# An antibody Fv against a YhzD-like protein from Salibacterium

A phenylalanine in a loop, with a glutamate just before it and another two places after, was the most distinctive residue at this site on the YhzD-like protein from Salibacterium. An acidic helix led into that loop, and strands nearby offered both hydrophobic and charged side chains.

Target sequence: MNKYIYSYHIISTDEKSRFGVPASSQEEADAGIREAIADIEFTEPEDVQSITFDSVIKETDNYFECEGCT

Starting Fv: VH: QVQLVQSGAEVKKPGSSVKVSCKASGGTFIVPGISWVRQAPGQGLEWMGRIGFIRRKPNYAQKFQGRVTITADESTSTAYMELSSLRSEDTAVYYCASYPRYEDMYIKGDPIWGQGTMVTVSS VL: DIQMTQSPSSLSASVGDRVTITCRASQGIISSLAWYQQKPGKAPKLLIYDASSLQTGVPSRFSGSGSGTDFTFTISSLQPEDIATYYCQQDSSYPWTFGGGTKVEIK

In silico complex, binder last:
């Protein structure tokens, strides 16, 4: 799986940010991203606007062994 | 570091209500909202509901609809969970939890948990 | 609400054994599943998020797999400190729901 990163705008708070969802394809990520953002922002899907694909983090770019990073 | 600090343990009688607080403080990160989870002794985890600090529209699990009221005060960064018509089976540890808001929120990571509040319902 | 069916409810294994726990969702949740470890008197600790992603600081003997409705959590070599109750949780939609838990003991 890869992580697909999107930019978005929360209308009620005027906040802008980015969020990524893991998916097997960008099509799957596109289908799930609005609900995922609404979940982490404690809001409704309609409040999440201007969703734009930004980038993908491939599984092979994982840094999961960074426990001793200084 | 962001911390969630809950109010202290309570002993309540059946038929009464309890209100537990959860204050977010510390660190440079912002907590956008609070979820409430309880655990009866020897039992599993049970999600109760949630609320955001800005858009204060609560969402409740069906099991608690009508008995739970979740509120929030943005100015103090404090959420409250009130459970009414208490019964002995409501005896549980009540946790608050939230994901901190990072400058770049592209990772859905470990939530921050409060220390838990023991509520004992007995006659 | 999405029902999470977790099995087994308990298990007993020796140090070094491979432990497998399963979780089934009543409807598709893609990969929106987390695995938590809870020790008595403590808040749950996230081990795995997004079905298979290892949380920072979690030992590599823990892993998760699956998508859709069927998910598996594995401890590749059970250690004494892994005695705990493990829960799956779906975070695809509200209300979030937990599995019933799996108590892991050392025999």
């Amino acid at each position: 799986m890869n992580k697909y990163i999107y930019s978005y705008h929360i209308i009620s708070t005027d906040e802008k940010s980015r969020f990524g969802v893991p998916a097997s394809s960008q099509e799957e990520a596109d289908a799930g991203i609005r609900e995922a953002i609404a979940d982490i922002e404690f809001t409704e899907p309609e409040d999440v606007q201007s969703i734009t694909f930004d980038s993908v983090i491939k599984e092979t770019d994982n840094y999961f062994e960074c426990e001793g990073c200084t | 570091q962001v911390q969630l600090v809950q109010s202290g343990a309570e002993v309540k009688k059946p038929g009464s209500s309890v209100k537990v607080s959860c204050k977010a403080s510390g660190g440079t990160f912002i907590v956008p909202g609070i979820s409430w989870v309880r655990q009866a002794p020897g039992q599993g985890l049970e999600w109760m509901g949630r609320i955001g600090f800005i858009r204060r529209k609560p969402n409740y699990a069906q099991k608690f609809q009508g008995r739970v009221t979740i509120t929030a005060d943005e100015s103090t960064s404090t959420a409250y969970m009130e459970l009414s018509s208490l019964r002995s089976e409501d005896t549980a540890v009540y946790y608050c939890a939230s994901y901190p808001r990072y400058e770049d929120m592209y990772i859905k990571g470990d939530p921050i948990w409060g220390q838990g509040t023991m509520v004992t319902v007995s006659s | 609400d999405i029902q999470m069916t977790q099995s087994p409810s308990s298990l007993s294994a020796s140090v070094g054994d491979r432990v497998t726990i399963t979780c089934r969702a009543s409807q598709g949740i893609i990969s929106s599943l987390a695995w938590y470890q809870q020790k008595p008197g403590k808040a749950p600790k996230l081990l795995i998020y997004d079905a298979s992603s290892l949380q920072t600081g979690v030992p590599s003997r823990f892993s998760g797999s699956g998508s859709g409705t069927d998910f598996t959590f594995t401890i590749s070599s059970l250690q004494p400190e892994d005695i705990a109750t493990y829960y799956c949780q779906q975070d695809s939609s509200y209300p979030w729901t937990f599995g019933g838990g799996t108590k892991v003991e050392i025999k």

Every structure here was modelled, and every verdict on binding was computed from those models rather than measured. Binder residues are marked HC (heavy chain) or LC (light chain), numbered sequentially along each chain rather than by an antibody scheme. Residues without a chain label belong to the target.

## The heavy-chain loops and CDR-L3

HC M105P, in CDR-H3, outperformed the starting design in silico by a wide margin. The starting Fv could not be placed reliably on the target, whereas the variant settled with HC P105 against the strand residues I5 and R18. Proline restricts the backbone, so it may have held the loop in a shape that suited those strands. This variant became the running best.

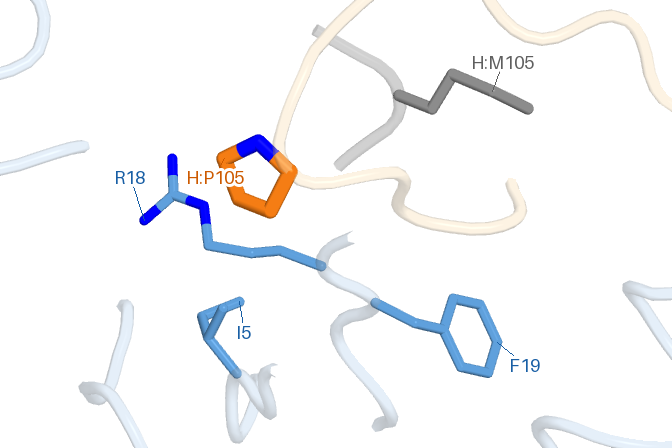
HC M105P near target I5, R18 and F19, with the old binder overlaid on the new pose, the old side chain gray, the new one orange and target residues blue. These views use one predicted model apiece and draw its polar contacts as dashes; the text follows the consensus of the predictions, so the two can differ.

With HC P32L, in CDR-H1, the design heavily underperformed the running best in silico. The proline had rested against F42, the loop phenylalanine, and with leucine there was no dependable pose. Both side chains are hydrophobic, so the contact alone did not explain the loss. The mutation was not kept.

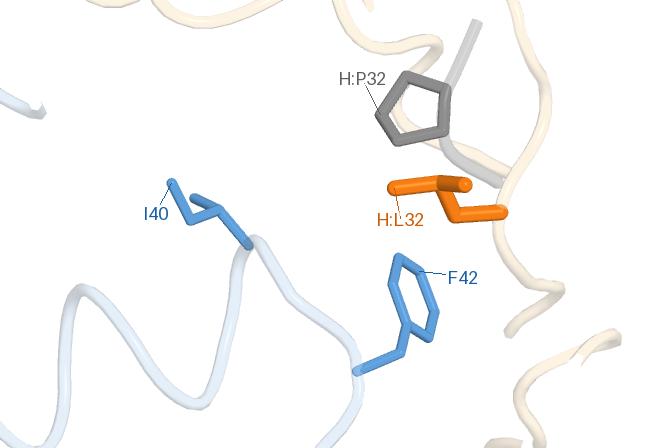
HC P32L beside target I40 and F42.

LC S93R, in CDR-L3, also underperformed badly in silico and was dropped. The serine had only grazed D39 on the helix. Arginine might seem a natural partner for that acid, but the complex could no longer be modelled with confidence, perhaps because the long side chain did not fit.

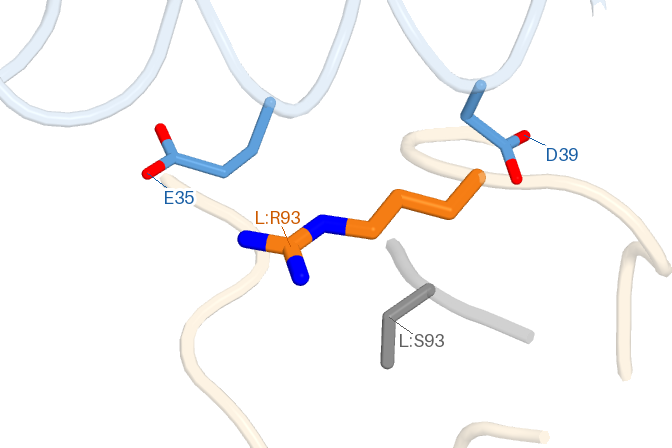
LC S93R near target E35 and D39.

The HC Y99V variant, altered in CDR-H3, underperformed in silico by a large margin. The tyrosine had made no consistent contact with the target, yet valine left the Fv without a reliable placement. The aromatic ring may have been supporting the loop from within, and it was retained.

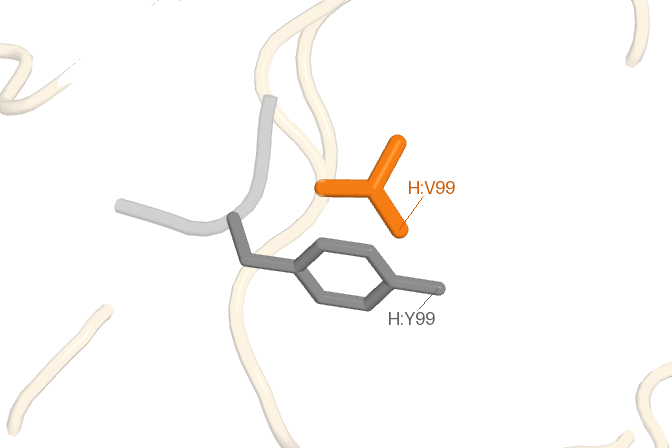
HC Y99V, overlaid on the earlier design's pose, with no target residue close enough to be drawn.

## The light chain along the strands and helix

Together, HC P32L and the CDR-L1 mutations LC S31A and LC S32Y outperformed the running best in silico. LC S32 had only brushed P22, while the larger tyrosine lay against both V21 and P22, a hydrophobic patch well suited to a ring. LC residue 31 exchanged its contact with M1 for one with P22, and HC L32 reached E41 as well as F42.

The Fv also changed position. HC I54 met T13, and LC D50 and LC S53 engaged K3, while HC R55 lost its salt bridge and backbone hydrogen bond with E41, and HC P105 left I5. The leucine that had been costly alone was evidently tolerated in this setting, though no one mutation could be credited with the gain. All three were carried forward.

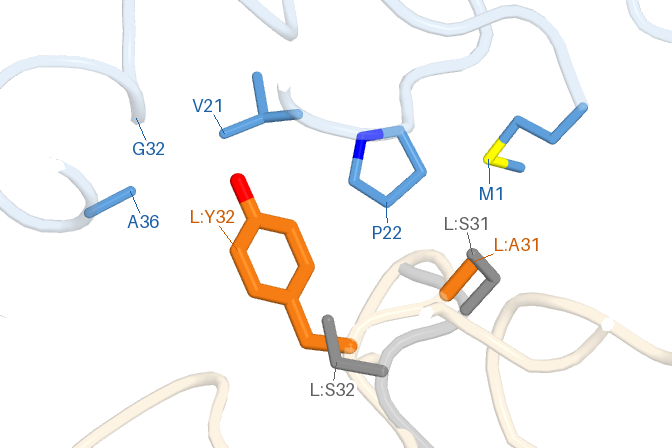
LC S31A and LC S32Y with target M1, V21, P22, G32 and A36.

LC L54I with LC Y94D underperformed the new running best in silico. LC residue 54, in CDR-L2, stayed clear of the target in both forms. In CDR-L3, however, a tyrosine hydrogen-bonded to D39 gave way to an aspartate close to that same acid, making repulsion the likelier cause. As the Fv moved, HC R55 and HC R101 found new hydrogen bonds, but contacts with E41, M1 and K3 were lost. Neither mutation was kept.

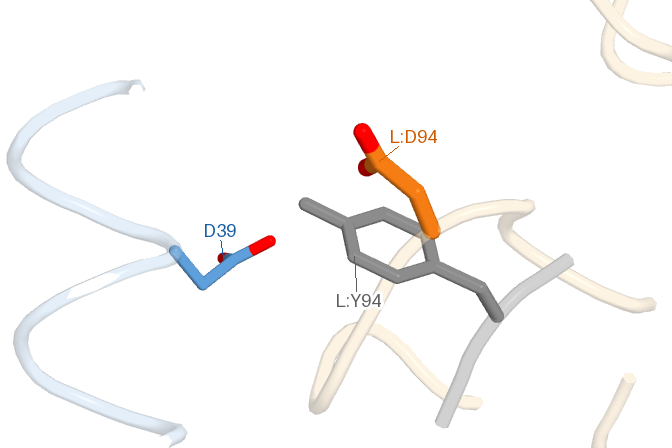
LC Y94D next to target D39.

A variant carrying HC D104N, LC Y32M and LC S52T strongly underperformed in silico and was set aside. The methionine kept P22 but lost V21, suggesting that a flexible chain covered the patch less well than a ring. HC N104 gave up the aspartate's charge and its faint contact with R18, and LC T52 merely skimmed M1 and E59. The altered pose also cost HC R50 its hydrogen bond to the T43 backbone and HC I54 its contact with T13, so the loss could not be traced to one mutation.

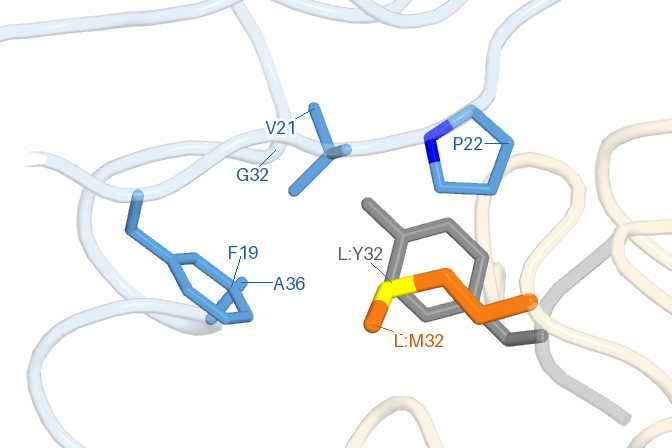
LC Y32M with target F19, V21, P22, G32 and A36.

## The acidic residues around F42

HC R101W and HC I107Q, both in CDR-H3, together underperformed severely in silico. HC R101 had formed a salt bridge with E41, whereas HC I107 had no lasting contact. The variant gave no trustworthy pose and was discarded. Replacing a positive charge with a bulky neutral ring beside a glutamate was the more obvious suspect, although it was not tested alone.

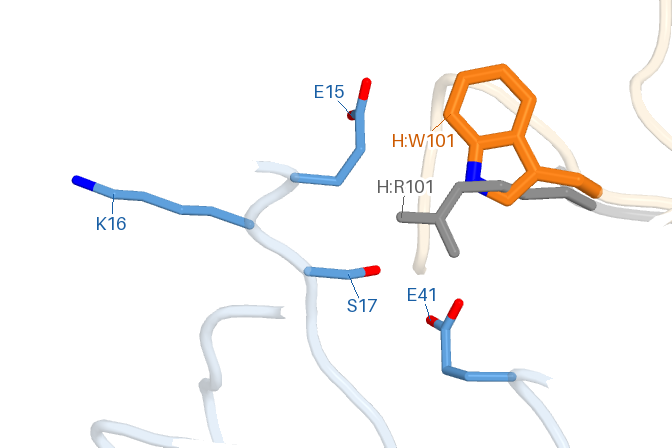
HC R101W, overlaid on the earlier design's pose, near target E15, K16, S17 and E41.

Pairing HC R101K with HC P105F gave a variant that underperformed the running best in silico. Lysine preserved the E41 salt bridge, and phenylalanine leaned on R18, where the proline had by then only skirted S17, R18 and F19. The Fv was displaced, gaining some contacts but losing the hydrogen bonds from HC R50 to the T43 backbone and from LC Y94 to D39. Keeping the charge was not enough, possibly because the loop also depended on proline's rigidity. Both original residues stayed.

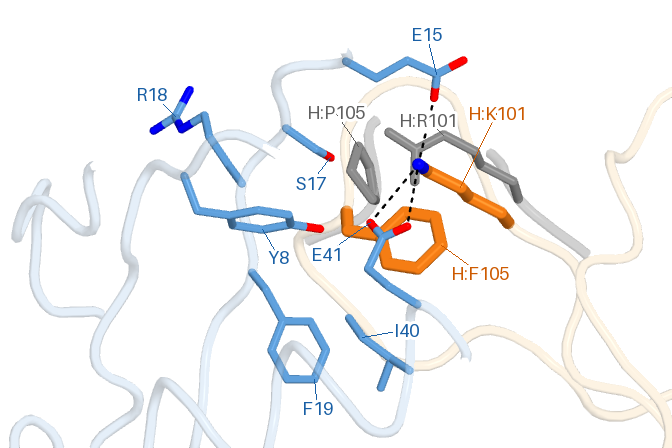
HC P105F and HC R101K with target Y8, E15, S17, R18, F19, I40 and E41.

HC R55V, in CDR-H2, combined with LC W96Y, in CDR-L3, outperformed the running best in silico. The tryptophan had simply lain against D39, while tyrosine kept that contact and added a hydrogen bond, its hydroxyl being a good donor for a carboxylate. HC R55 had contacted S12 and T43 and formed a salt bridge with D47. Valine only lightly touched that region, and nearby HC K57 came to rest against E44. The D47 salt bridge was therefore dispensable in this combination, though the two mutations were never separated. Both entered the running best.

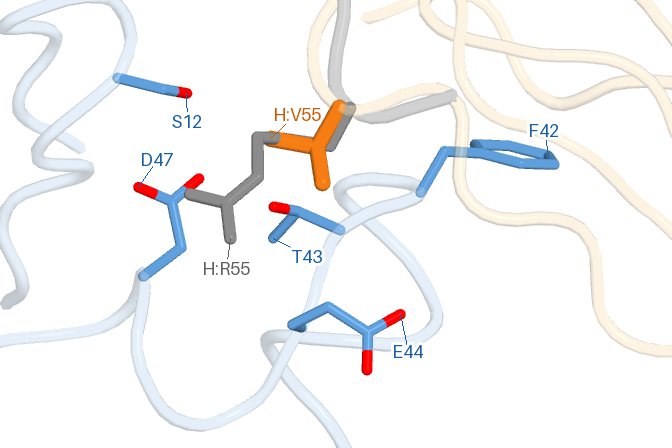
HC R55V with target S12, F42, T43, E44 and D47.

## The R18 strand and its surroundings

The CDR-H3 mutations HC Y102P, HC Y106G and HC I107Y together performed about as well as the running best in silico. HC residues 102 and 107 had no regular target contact before or after. HC Y106 had nestled against F19, I40 and E41 while making a backbone-to-backbone hydrogen bond with R18, and glycine kept only that bond. HC D104 lost its salt bridge with R18, and HC Y99 gained contact with F42, which may have partly compensated. The running best was unchanged.

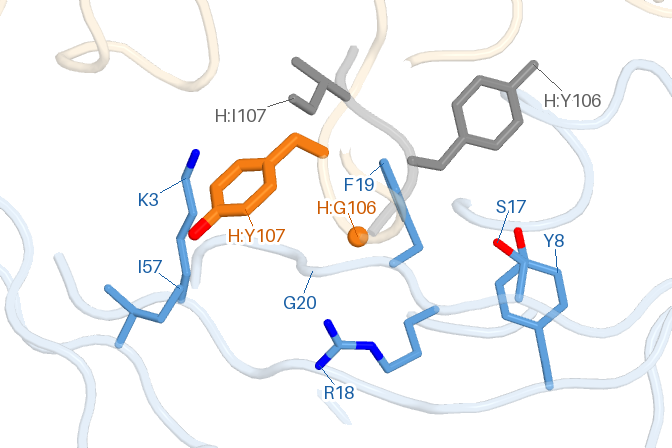
HC Y106G and HC I107Y with target K3, Y8, S17, R18, F19, G20 and I57.

HC F29S with HC Y106G was likewise roughly level with the running best in silico, and was not adopted. HC residue 29, in CDR-H1, remained away from the target. This time the glycine's backbone bonded to K3 instead of R18, and both the HC D104 salt bridge and the contact between HC K108 and F19 disappeared. The contacts did not explain why so much could be lost at so little predicted cost.

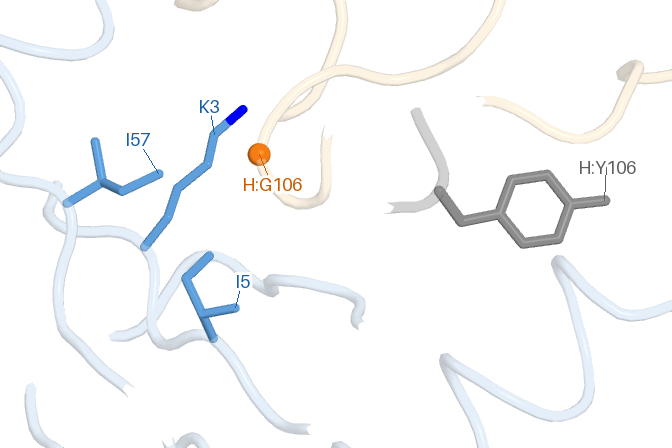
HC Y106G, with the old binder overlaid on the new pose, near target K3, I5 and I57.

In silico, the combination of HC K108G, LC A31L and LC Y32F underperformed by a long way and was rejected. The original residues had contacted F19, P22 and V21 respectively, and the variant had no credible pose. Leucine may have crowded P22, glycine may have loosened CDR-H3, or the tyrosine hydroxyl may have mattered, but these effects could not be told apart.

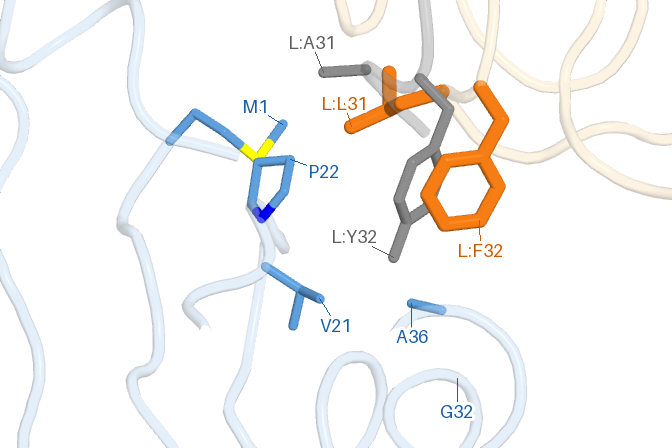
LC A31L and LC Y32F with target M1, V21, P22, G32 and A36.

HC G52E, HC Y106A and LC Y49G together greatly underperformed in silico and were not retained. The Fv again lacked a dependable placement. Since glycine had been tolerated at HC 106, losing that ring was unlikely to be the whole explanation. HC G52, in CDR-H2, had sat at the edge of F42, where a glutamate would add bulk and negative charge beside an acidic loop. LC Y49 had only grazed K3 but, as a framework residue, may have supported nearby loops.

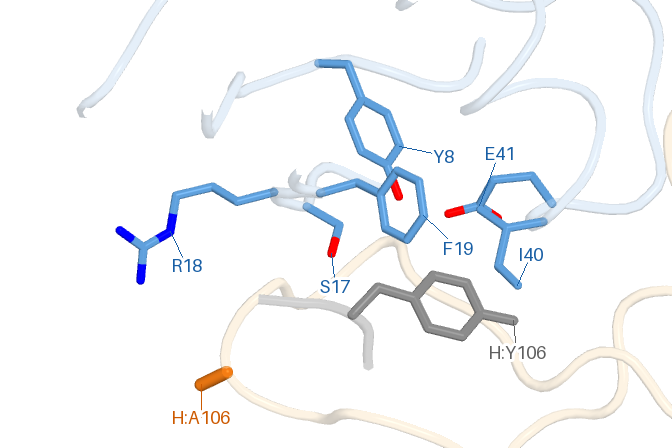
HC Y106A, overlaid on the earlier design's pose, with target Y8, S17, R18, F19, I40 and E41.

HC I54F plus HC Y106M underperformed the running best in silico. In CDR-H2, phenylalanine contacted T13 just as isoleucine had, and HC V55 drew closer to T43. The methionine lay against I5, abandoning the tyrosine's contacts with R18, F19, I40 and E41, and the HC D104 salt bridge broke. A glycine variant had shed those same contacts without a clear penalty, so the cause may have been a poor fit of either new side chain. Neither was kept.

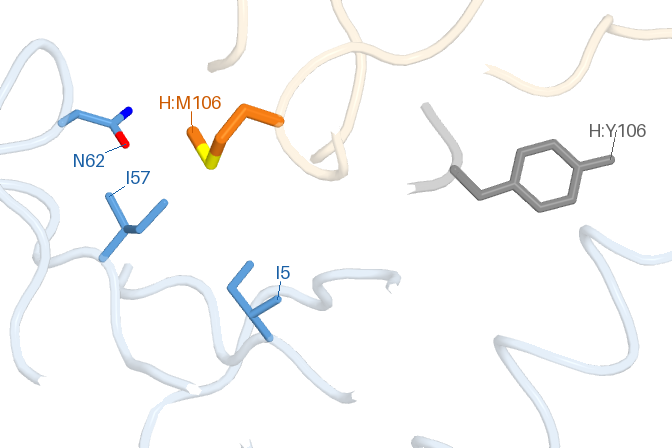
HC Y106M, with the old binder overlaid on the new pose, near target I5, I57 and N62.

## What the predictions favored

The best design overall carried HC P32L, HC R55V, HC M105P, LC S31A, LC S32Y and LC W96Y. It far outperformed the starting Fv in silico and had a confidently predicted interface.

Final Fv: VH: QVQLVQSGAEVKKPGSSVKVSCKASGGTFIVLGISWVRQAPGQGLEWMGRIGFIVRKPNYAQKFQGRVTITADESTSTAYMELSSLRSEDTAVYYCASYPRYEDPYIKGDPIWGQGTMVTVSS VL: DIQMTQSPSSLSASVGDRVTITCRASQGIIAYLAWYQQKPGKAPKLLIYDASSLQTGVPSRFSGSGSGTDFTFTISSLQPEDIATYYCQQDSSYPYTFGGGTKVEIK

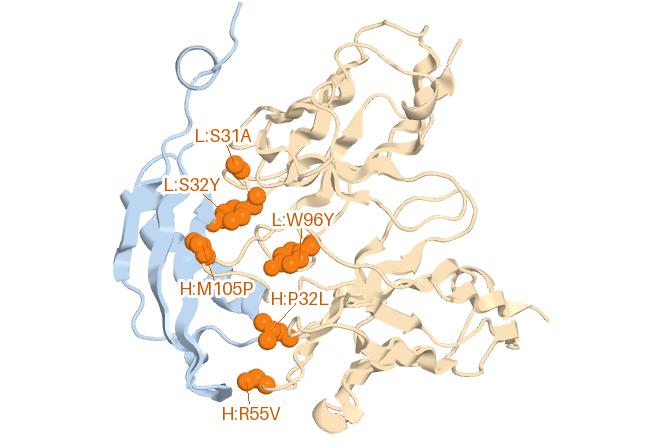
The whole final complex, with the target pale blue, the binder pale orange and side chains that differ from the start shown as orange spheres.

The predictions favored meeting this target's acids with well-placed positive charges and hydrogen-bond donors. In the final model, HC R50 and LC Y96 engaged D39, HC R101 paired with E15 and E41, and HC K57 paired with E44. Binder acids belonged opposite the basic residues, with LC D50 at K3 and HC D104 at R18, although the latter bridge was not essential.

Hydrophobic contacts made up much of the rest. The models favored proline at HC 105 beside R18, the only mutation shown to help on its own, and a small LC A31 with a tyrosine at LC 32 over P22 and V21. Leucine at HC 32 suited F42 only once the CDR-L1 mutations accompanied it. HC Y106 covered F19 and I40, though variants with glycine there did about as well.

The predictions argued against an acid at LC 94, arginine at LC 93 and valine in place of HC Y99. Less certainly, because other mutations came with them, they also disfavored replacing HC R101 or LC Y32 and putting a large acidic side chain at HC 52, beside F42.